# Side-chain replacements in a minibinder against a DUF4145 domain protein

The target is a DUF4145 domain-containing protein from the Telluria group.

Target sequence: MGGMRPDLLPDQQWKLMLGSFIHEFSRLEAHVFILCARSIGTDDTRKLTFGKRLDRIKASLKQQSPANSEGMLGLLREARGLAEFRNGLLHNTAFHGMGGSAPQMEEMEARLQQLELLLDALALA

Starting binder: MSKETFAGAVLYILANSKGQSFEDLVRQLERLFKRQGYDVDREVAEAAVNGEFDLEELLEELEKA

Nothing here is measured: the structures and the effects on binding are all computed predictions.

## Glutamine 36 to phenylalanine, glutamate 57 to aspartate

Binder Gln36, in helix 2, rests against target Leu117 and hydrogen-bonds to its backbone, while binder Glu57 has no lasting target contact. With phenylalanine and aspartate in their places, predicted binding is much weaker. The variant cannot be placed reliably, and neither replacement can be blamed alone.

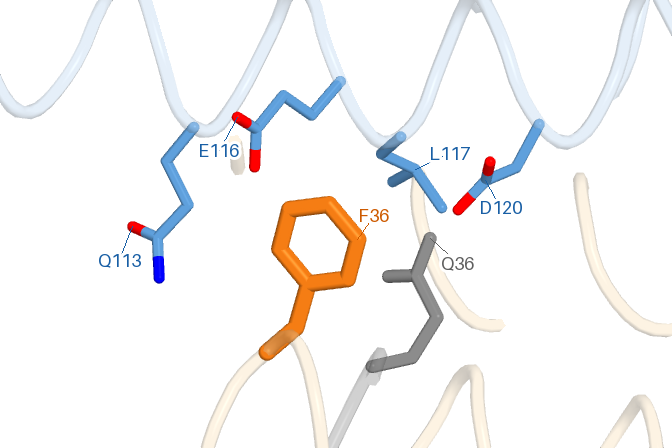
Glutamine 36 to phenylalanine, with the old side chain gray, the new one orange, and target Gln113, Glu116, Leu117 and Asp120 blue. The close-ups each come from a single predicted structure, whose polar contacts are dashed; some don't hold up in repeat predictions, and the text doesn't count them.

## Leucine 32 to lysine

Lysine replaces the starting binder's Leu32, which lies against target Asp120, Ala121 and Leu124. The modelled interaction gets weaker. The binder's position becomes uncertain, perhaps because a charge is costly to bury in this partly hydrophobic patch.

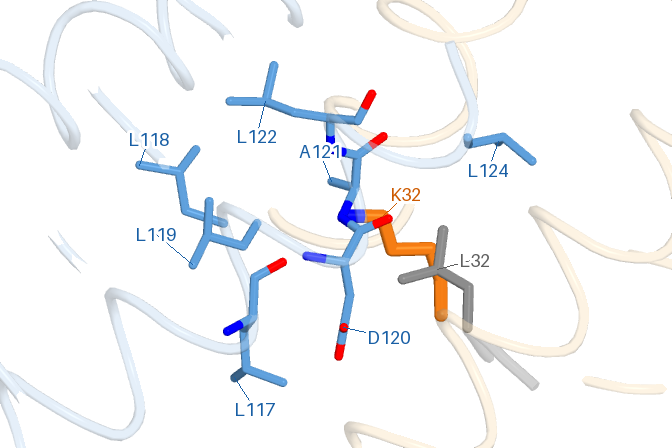
Leucine 32 to lysine, overlaid on the earlier pose, with target Leu117 through Leu122 and Leu124.

## Glycine 8 to arginine

Binder Gly8, in helix 1, only grazes target Asn68 and Gly71. Arginine here makes a poorer predicted binder. No dependable pose emerges, and there may be too little room for a long side chain.

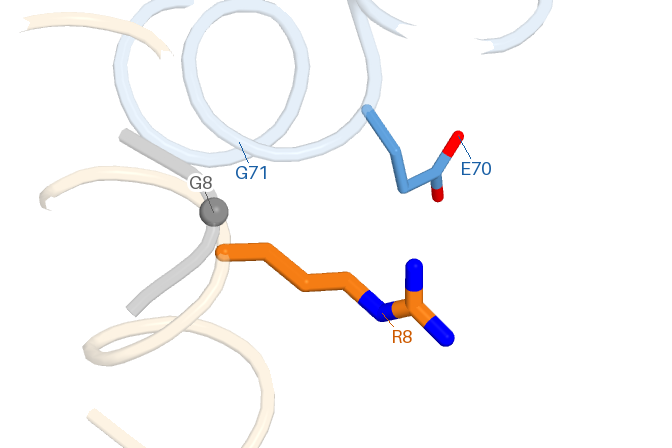
Glycine 8 to arginine, beside target Glu70 and Gly71.

## Leucine 14 to phenylalanine

Binder Leu14 just reaches target Leu124. Changing it to phenylalanine is predicted to impair binding. The complex is too uncertain to show why, though a rigid ring may fit less easily than leucine.

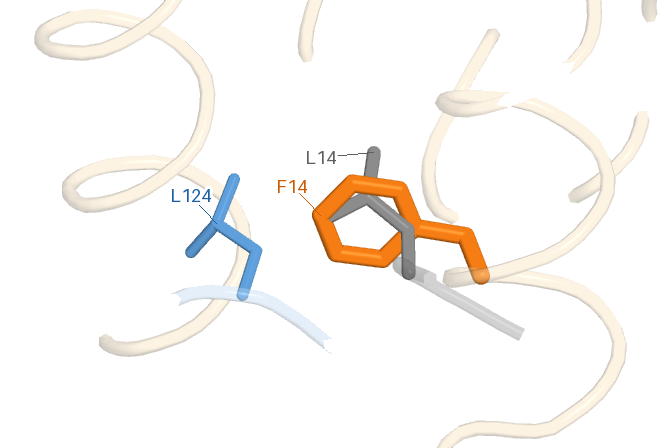
Leucine 14 to phenylalanine, with target Leu124.

## Isoleucine 13 to valine, glutamine 36 to alanine

This variant shortens two binder side chains: Ile13, which touches target Met72, Leu124 and Ala125, and Gln36, which contacts target Leu117. Predicted binding is much stronger, making this the best design so far.

Val13 keeps target Leu124 and Ala125 but loses Met72, and Ala36 scarcely reaches Leu117. Binder Gln20 gains a hydrogen bond to the backbone of target Ala123, while binder Leu32 and Arg35 settle against target Leu117 and Glu116, respectively. Less bulk may let helix 2 seat better, but the credit belongs to the pair.

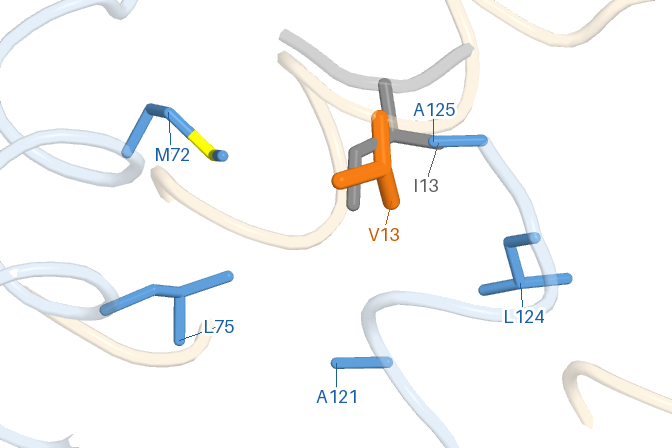
Isoleucine 13 to valine, among target Met72, Leu75, Ala121, Leu124 and Ala125.

## Serine 17 to tyrosine

Tyrosine takes the place of Ser17, a binder loop residue that brushes target Leu124 and Ala125. Predicted binding is sharply reduced. No reliable arrangement is found, possibly because the ring crowds the end of the target chain.

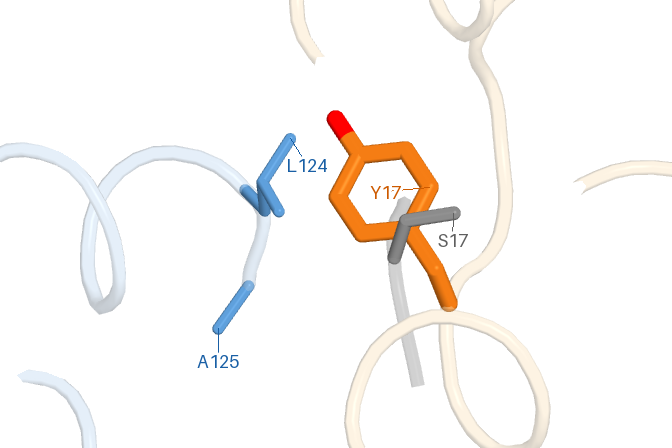
Serine 17 to tyrosine, near target Leu124 and Ala125.

## Glutamine 28 to lysine

In the best design so far, Gln28 of helix 2 makes only glancing contact with target Ala123 and Leu124. With lysine, the modelled interaction gets much stronger, and the replacement is kept.

Lys28 lies against both residues and hydrogen-bonds to the Ala123 backbone. Binder Leu14 now touches target Leu124, binder Ser17 bonds to that residue's backbone, and binder Lys18 forms a main-chain hydrogen bond with target Ala125, although binder Thr5 leaves target Gly74. Lysine probably suits the exposed carbonyl oxygens where the target's last helix ends.

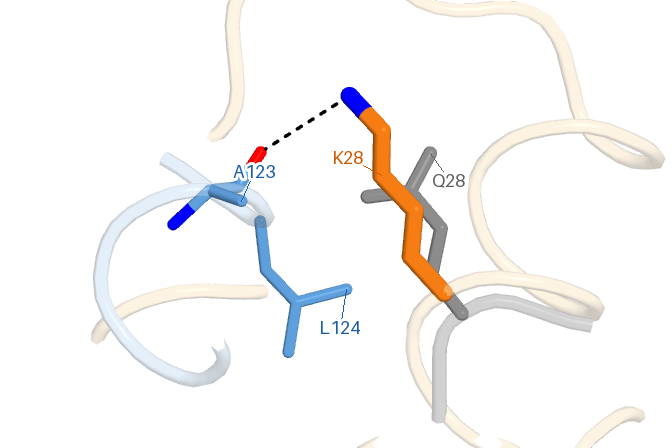
Glutamine 28 to lysine, with target Ala123 and Leu124.

## Arginine 31 to glutamate

Binder Arg31 forms a salt bridge with target Asp120. Reversing its charge with glutamate gives a far poorer predicted binder. Glu31 finds no stable partner, and binder Ser17 and Lys28 lose their hold on target Leu124. The missing bridge is the likely cause, perhaps compounded by repulsion.

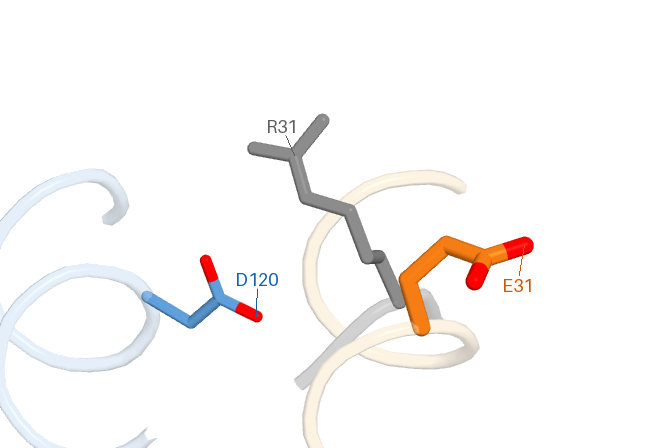
Arginine 31 to glutamate, with target Asp120.

## Arginine 31 to tryptophan

The same binder arginine, paired with target Asp120, now becomes tryptophan. Predicted binding is much weaker. Trp31 makes no persistent contact, and binder Leu14 and Ser17 disengage from target Leu124, despite new packing elsewhere. Since neutral and acidic replacements both fare badly, the salt bridge itself appears to matter.

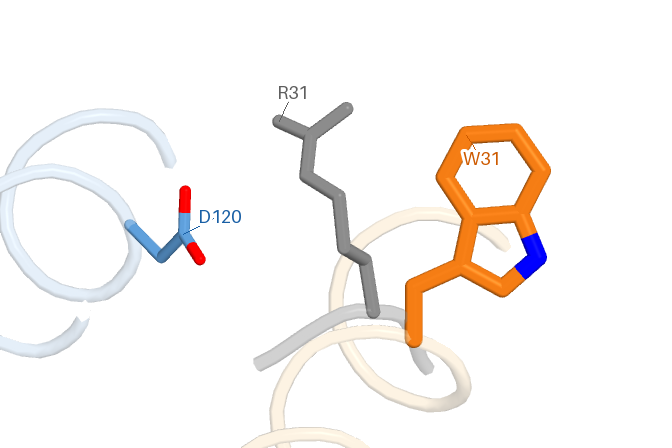
Arginine 31 to tryptophan, with target Asp120.

## Serine 17 to alanine

Alanine removes the hydroxyl of binder Ser17, which now hydrogen-bonds to the backbone of target Leu124. Predicted binding is reduced. That bond disappears, along with the link from binder Lys18 to target Ala125 and the packing of binder Leu25 on target Leu124. A small hydrogen-bond donor seems to anchor this loop.

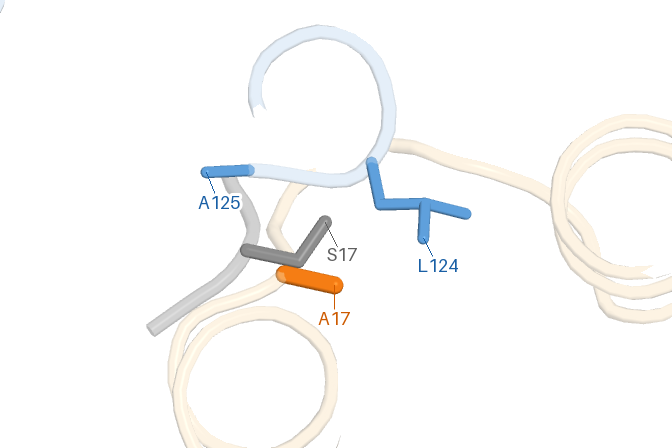
Serine 17 to alanine, beside target Leu124 and Ala125.

## Arginine 35 to glutamate

Binder Arg35 runs along target Glu116, Leu117 and Asp120, forming salt bridges with both acids. Glutamate here is predicted to impair binding severely. Glu35 sits close to those same negative charges and probably repels them. Binder Ser17 also loses its bond to target Leu124.

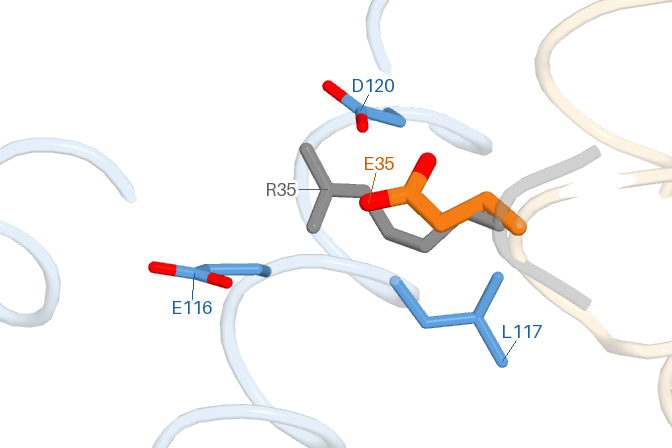
Arginine 35 to glutamate, with target Glu116, Leu117 and Asp120.

## Glutamine 20 to aspartate, arginine 35 to lysine

Aspartate replaces binder Gln20, which hydrogen-bonds to the backbone of target Ala123 and Leu124, and lysine replaces binder Arg35, the partner of target Glu116 and Asp120. The modelled interaction gets much weaker.

Lys35 retains target Leu117 and the Asp120 bridge but loses Glu116. Asp20, whose charged side chain cannot donate hydrogen bonds, gives up the backbone links. That loss is a plausible cause, though the two effects are not separated.

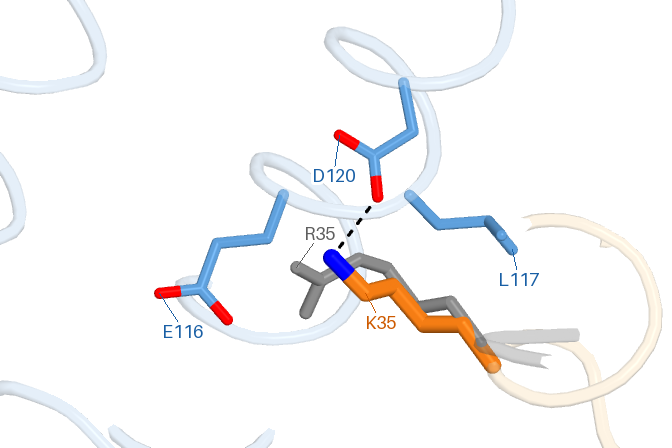
Arginine 35 to lysine, with target Glu116, Leu117 and Asp120.

## Alanine 36 to isoleucine

Binder Ala36, at the edge of contact with target Leu117, grows to isoleucine. The variant is a much poorer predicted binder, with no trustworthy pose. Together with the earlier phenylalanine variant, this suggests that bulky hydrophobic groups fit badly here.

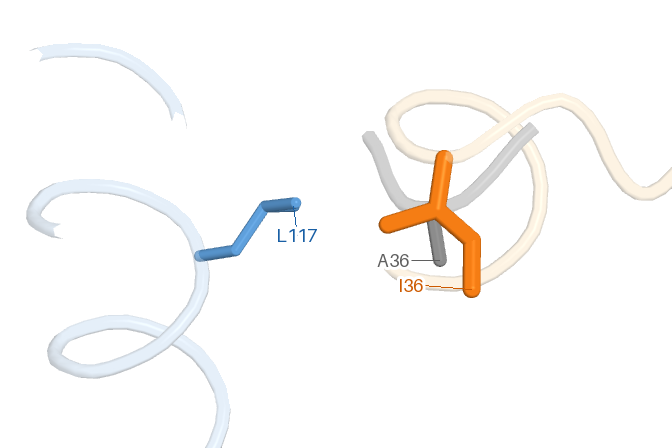
Alanine 36 to isoleucine, next to target Leu117.

## Valine 13 to leucine

Binder Val13 touches target Leu124 and Ala125. With leucine, predicted binding is improved, and this becomes the best design so far.

Leu13 reaches target Met72, Ala121, Leu122 and Leu124, apparently filling the hydrophobic space between two target helices better than valine does. Binder Thr5 gains target Gly71 and Gly74, while binder Ala9 and Lys28 lose their packing on target Gly71 and Leu124, respectively.

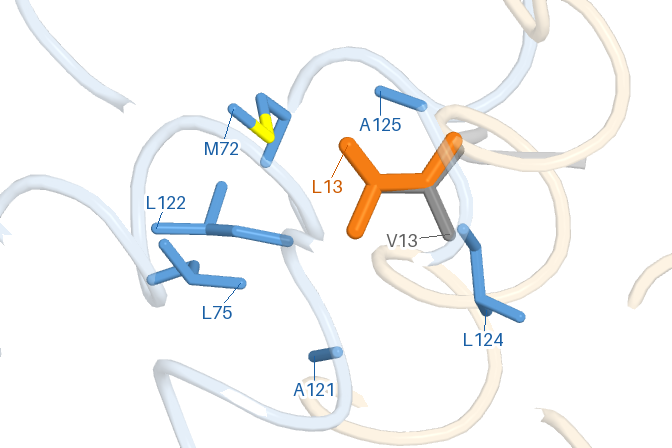
Valine 13 to leucine, among target Met72, Leu75, Ala121, Leu122, Leu124 and Ala125.

## Leucine 11 to tyrosine, leucine 13 to valine

Binder Leu11, resting on target Asn68, becomes tyrosine, while binder Leu13, lodged between target Met72 and Leu124, returns to valine. Predicted binding is far weaker, and the pose is uncertain. Valine alone trails leucine by a smaller margin, so the tyrosine probably adds to the loss.

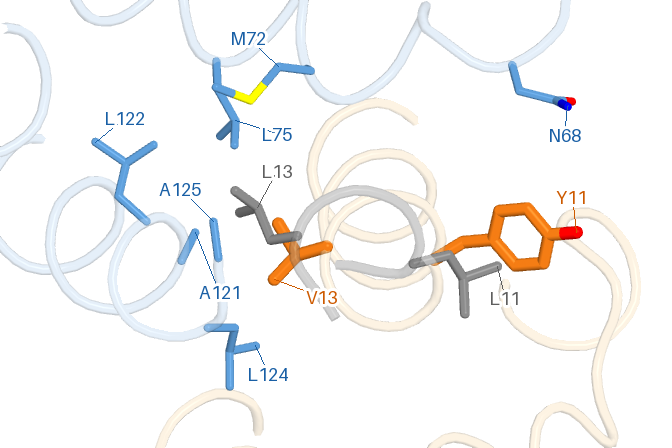
Leucine 11 to tyrosine and leucine 13 to valine, with target residues including Asn68, Met72 and Leu124.

## Alanine 9 to tyrosine, leucine 11 to glutamine

Binder Ala9 sits against target Leu75, and binder Leu11 against target Asn68. Introducing tyrosine and glutamine greatly reduces predicted binding. The variant has no well-defined placement. Crowding by the ring is plausible, but the glutamine may also contribute.

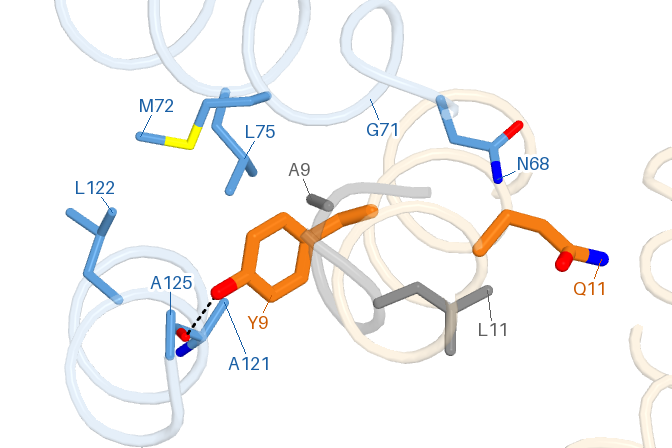
Alanine 9 to tyrosine and leucine 11 to glutamine, with target residues including Asn68, Gly71, Met72 and Leu75.

## Leucine 11 to asparagine

Here binder Leu11, the neighbour of target Asn68, alone changes to asparagine. The modelled interaction gets weaker. Asn11 holds no steady contact, binder Tyr12 loses target Pro66 and Asn68, and binder Ser17 loses its hydrogen bond. Leucine may therefore help position the adjacent tyrosine against the target's loop.

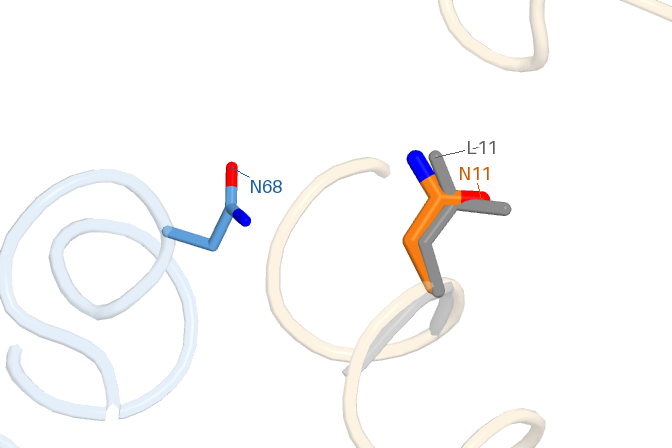
Leucine 11 to asparagine, with target Asn68.

## Arginine 35 to isoleucine

Binder Arg35 now contacts target Glu116, Leu117 and Asp120, with a salt bridge to Asp120. Isoleucine leaves predicted binding essentially unchanged, and arginine is retained.

Ile35 loses the bridge but still lies against target Leu117 and Asp120, and binder Met1 and Phe6 also reach Leu117. Added hydrophobic packing may offset the lost charge pair.

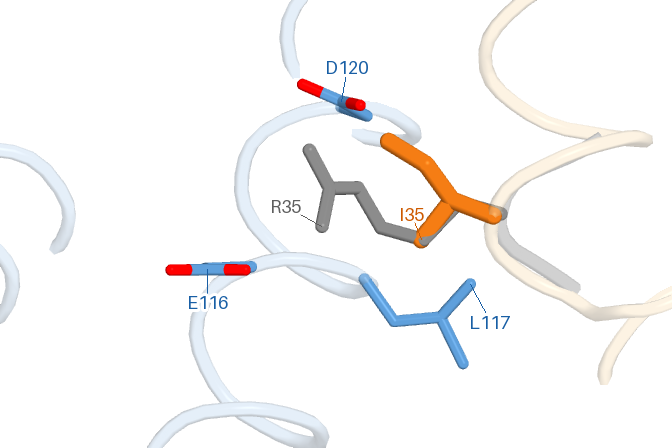
Arginine 35 to isoleucine, with target Glu116, Leu117 and Asp120.

## Alanine 9 to serine, arginine 35 to histidine

Serine replaces binder Ala9, which touches target Leu75, and histidine replaces binder Arg35, which spans target Glu116, Leu117 and Asp120. The result is a much poorer predicted binder. Ser9 only skims target Leu75 and Ala121, and His35 keeps just Leu117. Packing thins at both sites, so either replacement could be responsible.

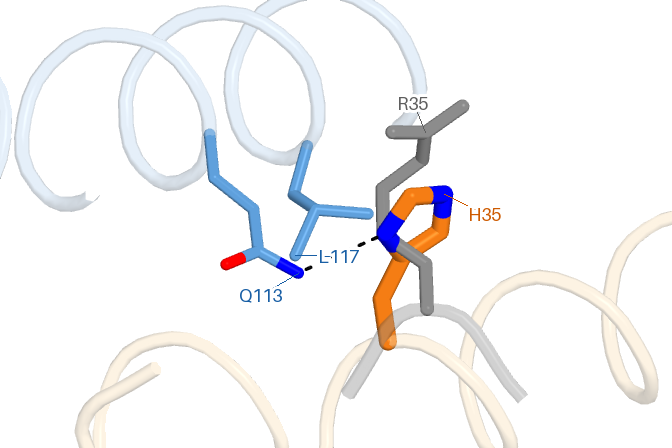
Arginine 35 to histidine, with the earlier binder overlaid on the new pose beside target Gln113 and Leu117.

## The final design and what this target wants

The best design overall is a far better predicted binder than the start. It carries isoleucine 13 to leucine (by way of valine), glutamine 28 to lysine and glutamine 36 to alanine.

Final binder: MSKETFAGAVLYLLANSKGQSFEDLVRKLERLFKRAGYDVDREVAEAAVNGEFDLEELLEELEKA

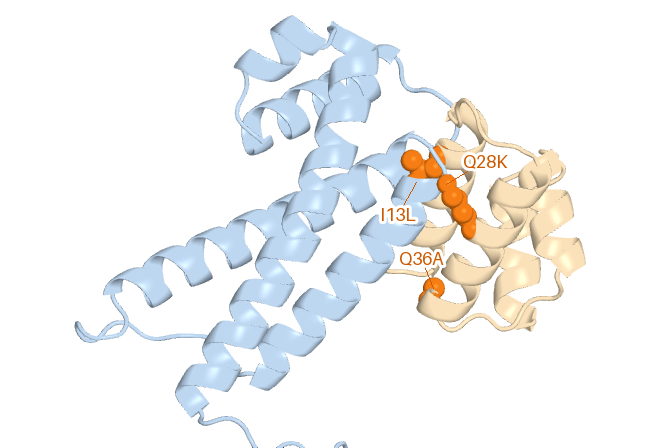
The final complex, with the target pale blue, the binder pale orange and the side chains that differ from the start as orange spheres.

The predictions favor a binder that grips the end of the target's last helix with both hydrophobic packing and hydrogen bonds. Leucine suits binder position 13, between target Met72, Ala121, Leu122 and Leu124. Binder Leu14, Leu25 and Leu29 also surround target Leu124, and binder Leu32 covers target Asp120 and Ala121. Donors at binder Ser17, Gln20 and Lys28 meet the backbone of target Ala123 and Leu124. Farther along the interface, binder Ala9 rests on target Leu75, and binder Leu11 and Tyr12 hold the loop around target Asn68.

Beside the target's acidic Glu116 and Asp120, the predictions favor arginine at binder position 31, while position 35 accepts arginine or isoleucine. They disfavor glutamate at either site, lysine at 32, asparagine at 11, and added bulk at 8, 14, 17 and 36.